# Reading a minibinder's interface with an archaeal AAA family ATPase

The starting design is a 70-residue helical minibinder that sits mainly against loops of its target, an archaeal AAA family ATPase.

Starting design: MKKTATKKQVVKYAKIFFEAYKKGEYTPKQLNNTDYESASDMPFYYIKQFLKENPDKIGDIEALKEYLDQ

Target, possibly one domain of the protein: MAVLIVVGLARSGKDSVADYLAERHGFSKYVLSDVLAEELERRNEIASKENMNLLGDELRAKHGMAVIAERLLKKIREKGNLAIVGPRSIEEILAIRKKFPEAKIIEVRAAPEKRFERRSPLDPVEEKKFFERDSNDLEKKGLRKVLNKKDFLIENRGDLKGLHLKIESLVQNI

Here is the predicted structure of the unmutated complex.
């Protein structure tokens, strides 16, 4: 059984990596931010990146830095291969590894301009605000420490075939 | 996670896309390059597919609803 923790800055391609693992290698995909998006939907609120950040900050302030990961982990019932996408703090990594001690950290990295090009209408319109999220994730949420502890790096240069080849190479080494 | 969204969600988020398009803040070309990162992005995947098949119907919510009923 393989458990992969897929991390990276906004719009780096984390979900494309996890989708490929699910479609081609039978991984079950779980996304931390879906916990936030589902709650916003229950509140009849738009799940913009700003709204998800505000809700995330609220939940962490009330219940601890690992609360979102803990809620996601309660949903995991599969016994096979797992891709867990989007932790941004060491506390979330520790919570995942408490349940899955062998979990490996995969960083998905893409150039800032490529990540901005991949935004959806739910991201900030202004480029400056889009990249303010990077700084917040790296410095305030603790993502820099998570990325420094990666076990593998996948550089997403924009072509899907190249990305898939890198994923295949990774699968062979795990 | 499944790449799914309800008809209600797609229509709700289509209005967001169409308003951004009218304001010049977002284009159909950008939608083709979007990294669908979370469940909340999934309505835009269906909007992309609709516009691929119906490129002249940007802003046509009723045509979108009919498309989603197929």
């Amino acid at each position: 059984m393989a458990v992969l923790i897929v991390v990276g800055l906004a719009r780096s391609g984390k979900d494309s990596v996890a989708d490929y693992l699910a479609e081609r290698h039978g991984f079950s995909k779980y996304v931390l931010s879906d916990v936030l998006a589902e709650e916003l939907e229950r509140r009849n609120e738009i799940a913009s990146k700003e709204n998800m950040n505000l809700l995330g900050d609220e939940l962490r302030a009330k219940h601890g830095m690992a609360v979102i990961a803990e809620r996601l982990l309660k949903k995991i019932r599969e016994k096979g291969n797992l891709a867990i996408v989007g932790p941004r703090s060491i506390e979330e990594i520790l919570a995942i590894r408490k349940k899955f001690p062998e979990a490996k950290i995969i960083e998905v990295r893409a150039a800032p301009e490529k990540r901005f090009e991949r935004r959806s209408p739910l991201d900030p319109v202004e480029e400056k605000k889009f990249f303010e999220r990077d700084s917040n994730d790296l410095e305030k949420k603790g993502l820099r420490k998570v990325l420094n502890k990666k076990d593998f790096l996948i550089e997403n240069r924009g072509d899907l075939k190249g990305l898939h080849l890198k994923i295949e190479s990774l699968v062979q080494n795990i | 996670m499944k790449k799914t969204a309800t008809k209600k969600q797609v229509v709700k988020y289509a209005k967001i896309f169409f308003e951004a398009y009218k304001k010049g803040e977002y284009t159909p070309k950008q939608l083709n390059n979007t990294d669908y990162e979370s469940a909340s992005d999934m309505p835009f995947y269906y909007i992309k597919q609709f516009l691929k098949e119906n490129p002249d119907k940007i802003g046509d919510i009723e045509a979108l609803k009919e498309y989603l009923d197929q």

On the binder's first helix, K12, Y13 and I16 gather around target I46. Binder F17, Y26 and F44 cover the target loop around P121. Binder D35 and E37, in a loop, and D41, on the third helix, meet target R11. The structures and binding effects described here are all computed, and none is an experimental observation.

Each variant is compared with the incumbent, the best design so far, initially the starting design.

## 1. Y36F+D41T

What happens when binder loop residue Y36 loses its hydroxyl and D41 becomes threonine?

Prediction: Y36F+D41T is expected to be a much weaker binder. Y36 only grazes the target, whereas D41 forms a salt bridge with target R11 and a hydrogen bond with target S120. The variant cannot be placed reliably. The lost carboxylate is the likelier cause, though neither substitution is tested alone.

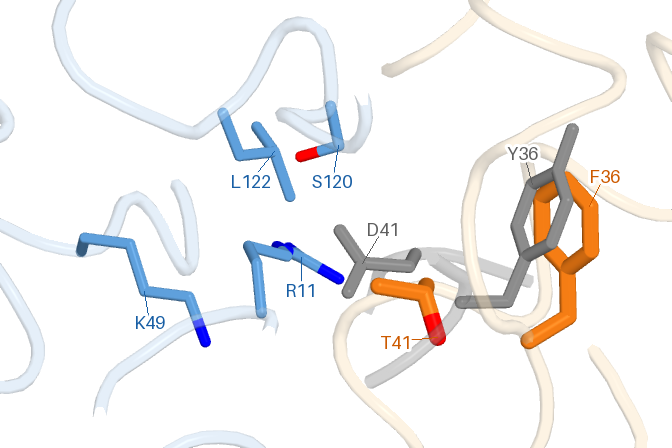
D41T and Y36F near target R11, K49 and S120, with old side chains gray, new ones orange and target residues blue. Throughout, dashed lines are the polar contacts of just the one model drawn; the text goes by what most predictions agree on, which may be fewer bonds.

## 2. D41N+F44W

How does the binder's third helix respond to an amide at 41 and a larger ring at 44?

Prediction: A much weaker binder is expected from D41N+F44W, with no dependable binding geometry. Asparagine keeps aspartate's shape but offers target R11 no charge, and tryptophan may crowd target P121 and L122, where F44 rests. Either could be responsible.

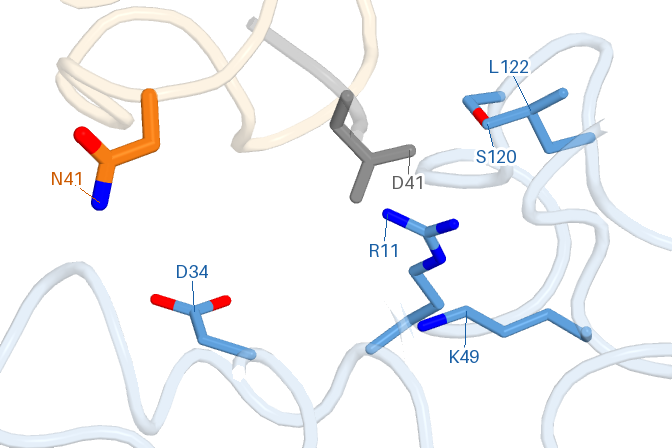
D41N, overlaid on the incumbent's pose, near target R11, K49 and S120.

## 3. D35M

What if hydrophobic methionine replaces the binder's loop aspartate at 35?

Prediction: D35M is expected to be a weaker binder. Its backbone still hydrogen-bonds to target R11 and R118, but packing on R11 disappears, and a hydrogen bond to the target G13 backbone becomes simple packing. This polar site probably suits a short acid better than a long nonpolar chain.

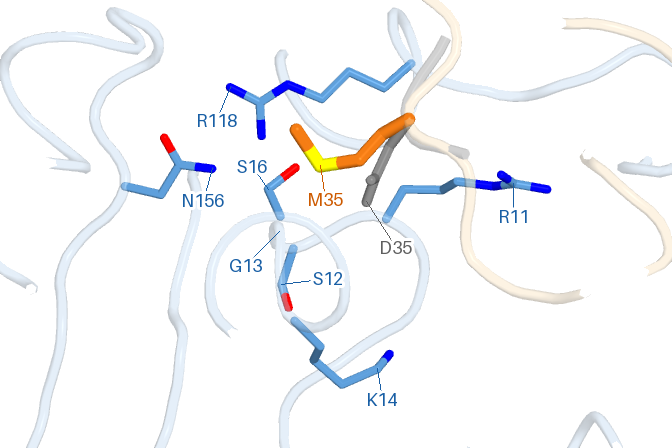
D35M beside target R11, G13 and R118.

## 4. Y13A+D41T

What follows from trimming Y13, on the binder's first helix, to alanine while placing threonine at 41?

Prediction: Y13A+D41T is expected to bind much more weakly, and its position on the target is uncertain. Alanine cannot reproduce tyrosine's packing on target I46 and L122 or its hydrogen bond to the target A47 backbone. However, all three variants lacking binder D41 fare similarly, so Y13's share is unresolved.

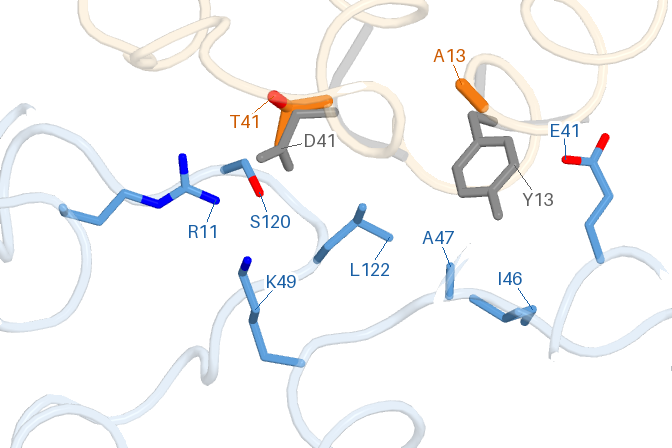
Y13A and D41T among target R11, I46, A47, S120 and L122.

## 5. A20L+K29E

Do binder A20 and K29, on the first and second helices and without stable target contacts, matter when changed to leucine and glutamate?

Prediction: A20L+K29E is expected to be a stronger binder and becomes the incumbent. L20 reaches target P121, and binder L31 now packs there too, while E29 stays out of contact. Better hydrophobic cover for the proline ring is a plausible reason, although the charge reversal could contribute indirectly.

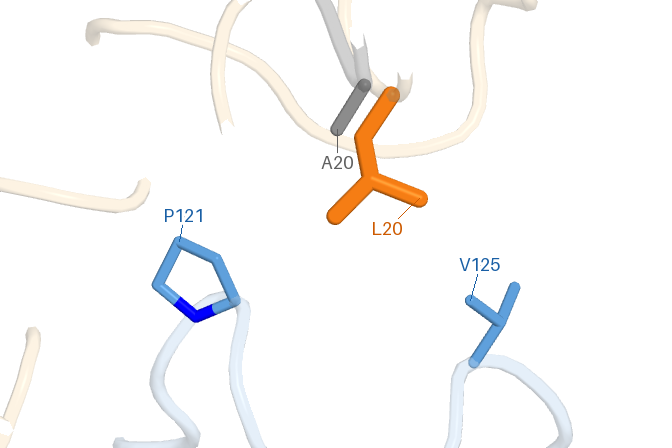
A20L beside target P121 and V125.

## 6. Y13L+D35K

Suppose binder Y13 becomes leucine and D35 becomes positively charged lysine: what then?

Prediction: With Y13L+D35K, a much weaker binder is expected. The binder docks differently: position 13 leaves target I46 and L122 for L165 and S169, and position 35 leaves target R11 for the like-charged R157. Losing tyrosine's hydrogen bonds and bringing lysine toward an arginine may both disfavor the original arrangement.

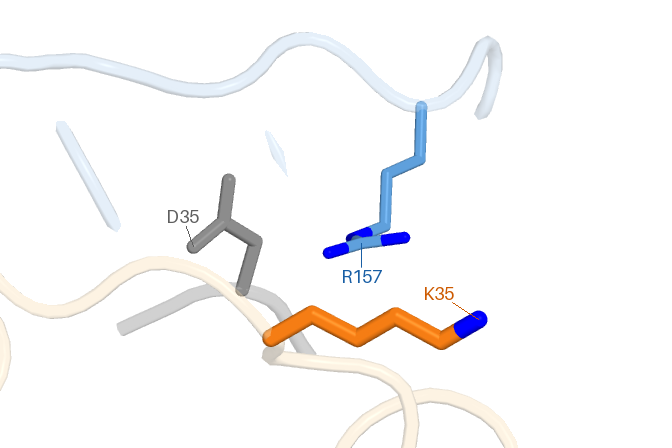
D35K near target R157, with the incumbent overlaid on the variant's pose.

## 7. F44M

How does flexible methionine compare with phenylalanine at binder position 44?

Prediction: F44M is expected to be a much weaker binder. Both side chains lie against target P121 and L122, so the contact partners do not explain the drop. A flat, rigid ring may fit the proline more closely, with less freedom to lose on binding.

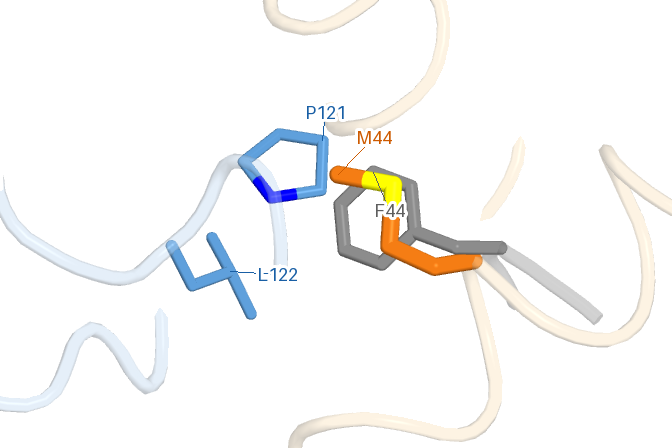
F44M beside target P121 and L122.

## 8. F44V

And what about compact, branched valine at the same position?

Prediction: F44V is also expected to bind much more weakly. No trustworthy pose emerges, and valine may be too short to span target P121 and L122. Together with methionine, it suggests that hydrophobicity alone is insufficient here.

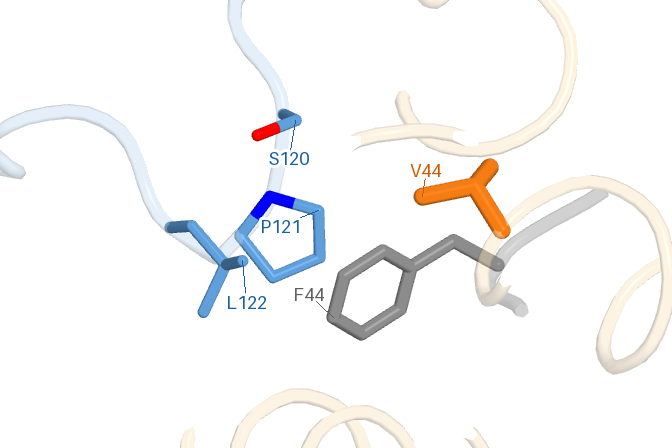
F44V near target S120, P121 and L122.

## 9. K12E+D35L

What comes of reversing the charge of binder K12 and putting leucine at 35?

Prediction: The expectation for K12E+D35L is a much weaker binder. Position 12 loses its salt bridge to target E41 and most of its contact with target I46, and binder Y13 loses its hydrogen bond to that glutamate. L35 keeps its backbone hydrogen bonds but not the bond to target G13. Charge repulsion at 12 and lost polarity at 35 may both count.

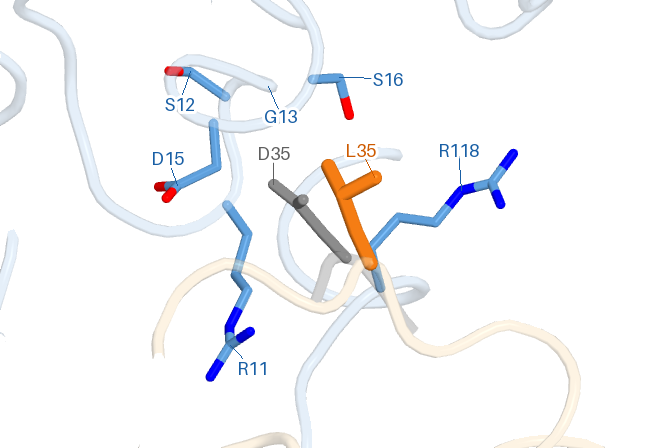
D35L beside target R11, G13 and R118.

## 10. L20Y+E37D

What if binder L20 grows to tyrosine while E37 shortens to aspartate?

Prediction: L20Y+E37D is expected to be a much weaker binder, without a well-defined placement. E37 hydrogen-bonds to the target R11 backbone and pairs with target K14, and an acid one carbon shorter may not reach them. Tyrosine might also fit poorly where leucine meets target P121.

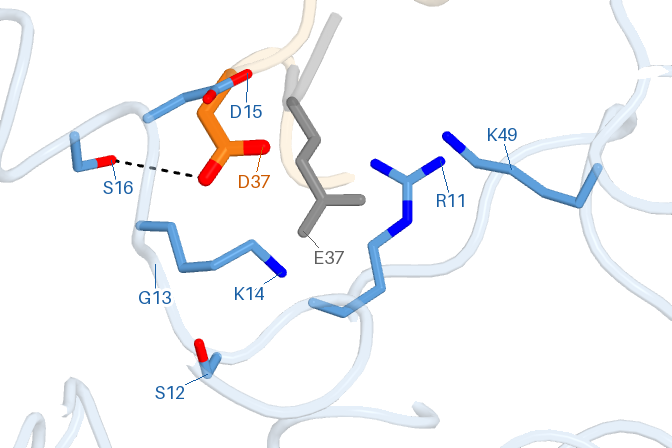
E37D near target R11, K14 and K49.

## 11. Q49K

Does swapping glutamine for lysine at 49, on the binder's third helix, make a difference?

Prediction: A stronger binder is expected, and Q49K joins the incumbent. Neither side chain holds a lasting target contact. Elsewhere, binder D35 gains a salt bridge to target R11 while losing its packing there and its bond to target G13. Binder S40 gains a hydrogen bond to the target A47 backbone, and binder F44 reaches target S120. The benefit appears indirect, and its mechanism is unclear.

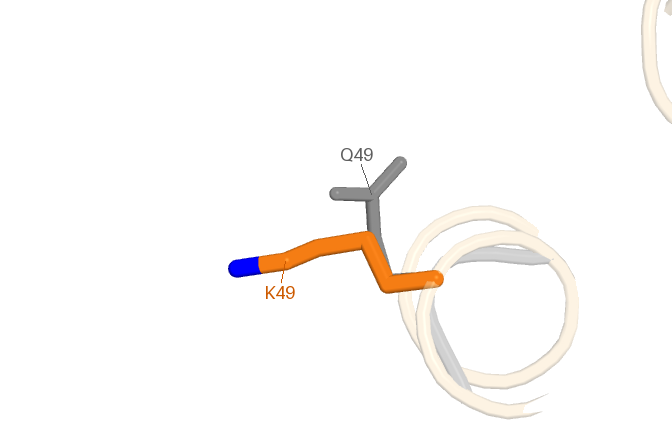
Q49K on the binder, with no target residue near enough to draw.

## 12. I16V+E37K

How does the binder fare with a smaller valine at 16 and a reversed charge at 37?

Prediction: I16V+E37K is expected to be a much weaker binder. E37 forms salt bridges with target R11, K14, K49 and R133, whereas K37 pairs with target D19 instead. Binder D35 loses its hold on target R118, and V16 only brushes target I46. Repulsion of lysine from the basic cluster is the likely main cause.

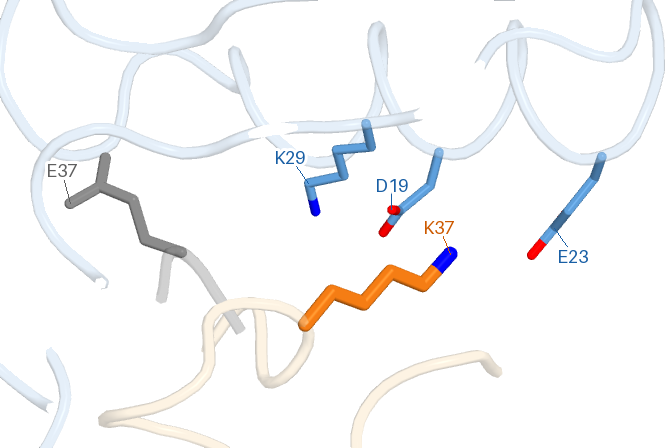
E37K near target D19, E23 and K29, with the incumbent overlaid on the variant's pose.

## 13. D35E

What does one extra carbon do at binder position 35 when the charge is kept?

Prediction: D35E is expected to be a weaker binder. Glutamate adds hydrogen bonds along the target backbone from G13 to S16, but loses the salt bridge to target R11. Binder E37 also comes close to the like-charged target D15, and binder F44 leaves target S120. The longer chain may win its new bonds at its neighbors' expense.

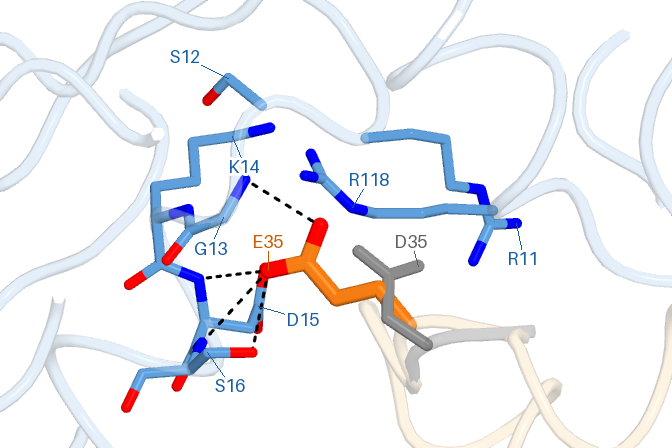
D35E beside target R11 through S16 and R118.

## 14. E37Q+S40H

What results from neutral glutamine at binder position 37 and histidine at 40, on the third helix?

Prediction: Much weaker binding is expected of E37Q+S40H. Q37 leaves the basic cluster for target D15, D19 and K29, and H40 leans on target M52 in place of serine's bond to target A47. Glutamine has glutamate's length, which points to the missing charge, though histidine's bulk may contribute.

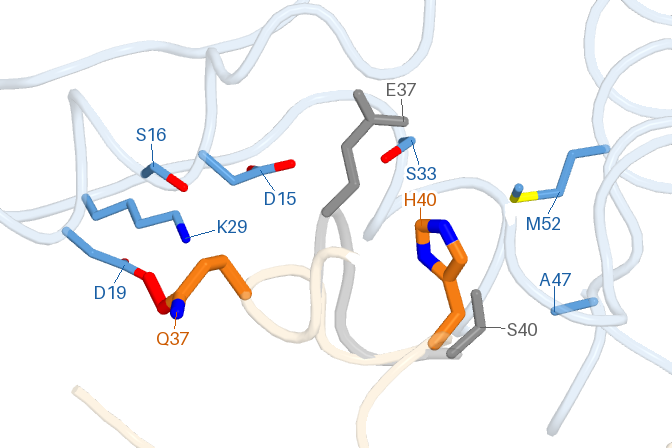
E37Q and S40H near target D15, D19, K29 and M52, with the incumbent overlaid on the variant's pose.

## 15. K12D+S40T

What happens with aspartate at binder position 12 and an added methyl group at 40?

Prediction: K12D+S40T is expected to be a much weaker binder. D12 still touches target I46 but cannot pair with target E41. T40 loses the hydrogen bond to target A47, and binder Y13 loses its bonds to both E41 and A47. As with K12E, an acid facing an acid may unsettle this patch, but neither case isolates it.

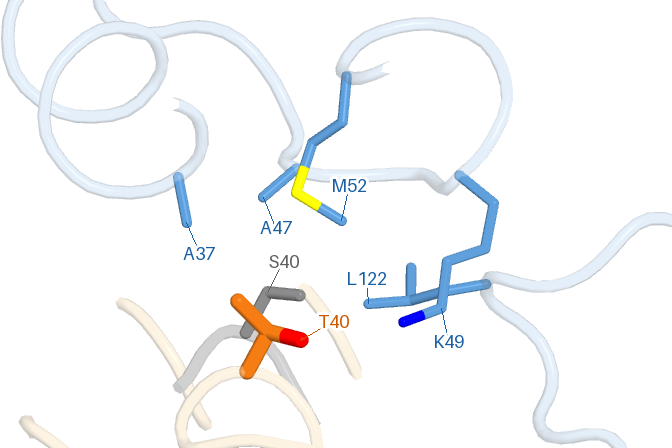
S40T among target A37, A47, K49 and L122.

## 16. I16V+T34I

What if valine at binder position 16 comes with isoleucine in place of loop residue T34?

Prediction: I16V+T34I is expected to be a stronger binder, and both substitutions are carried forward. V16 has little contact with target I46, and I34 keeps the packing on target S120 but gives up a hydrogen bond to the target R119 backbone. Those losses do not explain a gain. The loop may settle better: binder E37 now reaches target A10, and binder D35 exchanges its salt bridge for packing on target R11 and a bond to target G13. Neither substitution can be credited alone.

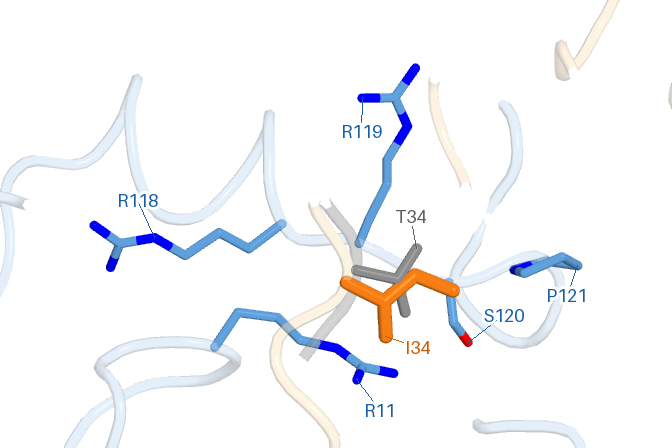
T34I beside target R118, R119 and S120.

## 17. K3L

How much changes when leucine replaces K3, in the binder's opening loop?

Prediction: K3L is expected to be a comparable binder, and the incumbent stays. K3 pairs with target D15 but also lies near the like-charged target K29, while leucine merely skims target D34 and E38. Removing an attraction and a repulsion together may roughly cancel.

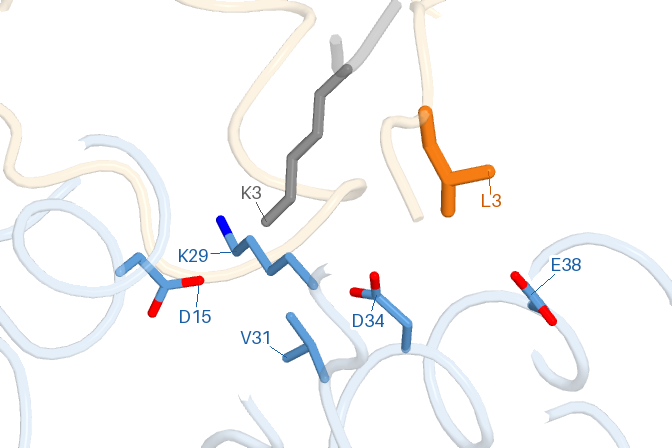
K3L near target D15, K29, D34 and E38.

## 18. I34F+S38G

What do phenylalanine at 34 and glycine at 38 do to the binder's loop?

Prediction: I34F+S38G is expected to bind about as well as the incumbent and is not kept. F34 spreads from target S120 onto R118 and R119. Where S38 made only glancing contacts, the G38 backbone hydrogen-bonds to target D15. Binder K12 and Y13 each lose a hydrogen bond, which may offset these additions.

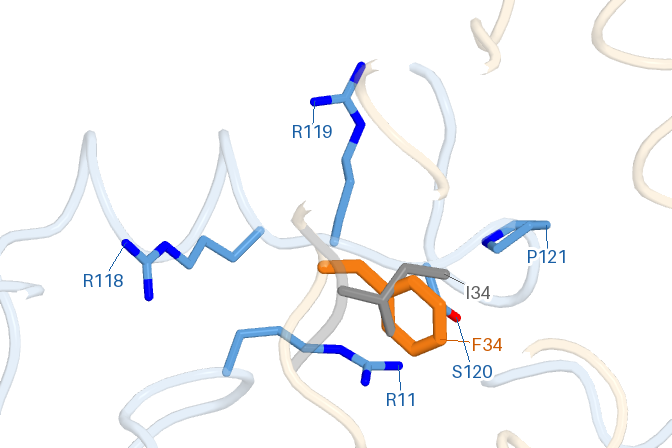
I34F beside target R118, R119 and S120.

## What this target wants from a binder

The best design carries I16V+A20L+K29E+T34I+Q49K. It has a confidently modelled interface and is expected to be a much stronger binder than the starting design.

Final design: MKKTATKKQVVKYAKVFFELYKKGEYTPEQLNNIDYESASDMPFYYIKKFLKENPDKIGDIEALKEYLDQ

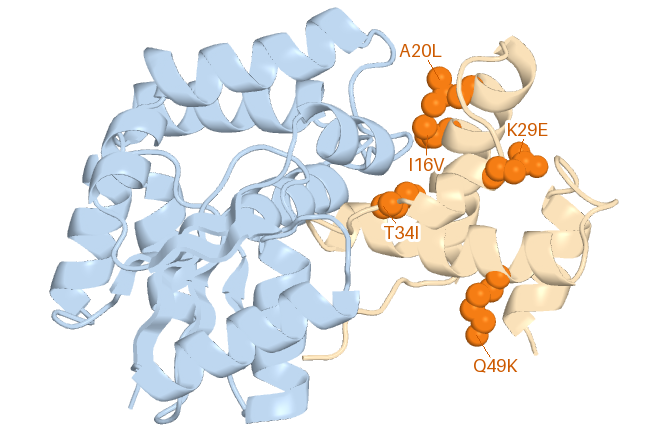
The final complex, with the target pale blue, the binder pale orange and side chains that differ from the start as orange spheres.

The predictions favor acids of particular lengths around target R11: aspartate at binder position 35, glutamate at 37 reaching target K14 and K49, and aspartate at 41 also bonding to target S120. Single substitutions support the choice at 35, while the cases for 37 and 41 rest on paired ones.

Over target S120, P121 and L122, they favor nonpolar cover, most clearly phenylalanine at binder position 44, accompanied by F17, L20, Y26 and I34. Beside target E41 and I46, they favor keeping binder K12 and Y13, which combine packing with polar bonds, again on paired evidence.

Binder positions 3, 34 and 38 appear to allow some variety. The predictions argue against neutralizing, reversing or resizing the three acids, placing an acid at 12, or replacing the rings at 13 and 44 with aliphatic side chains.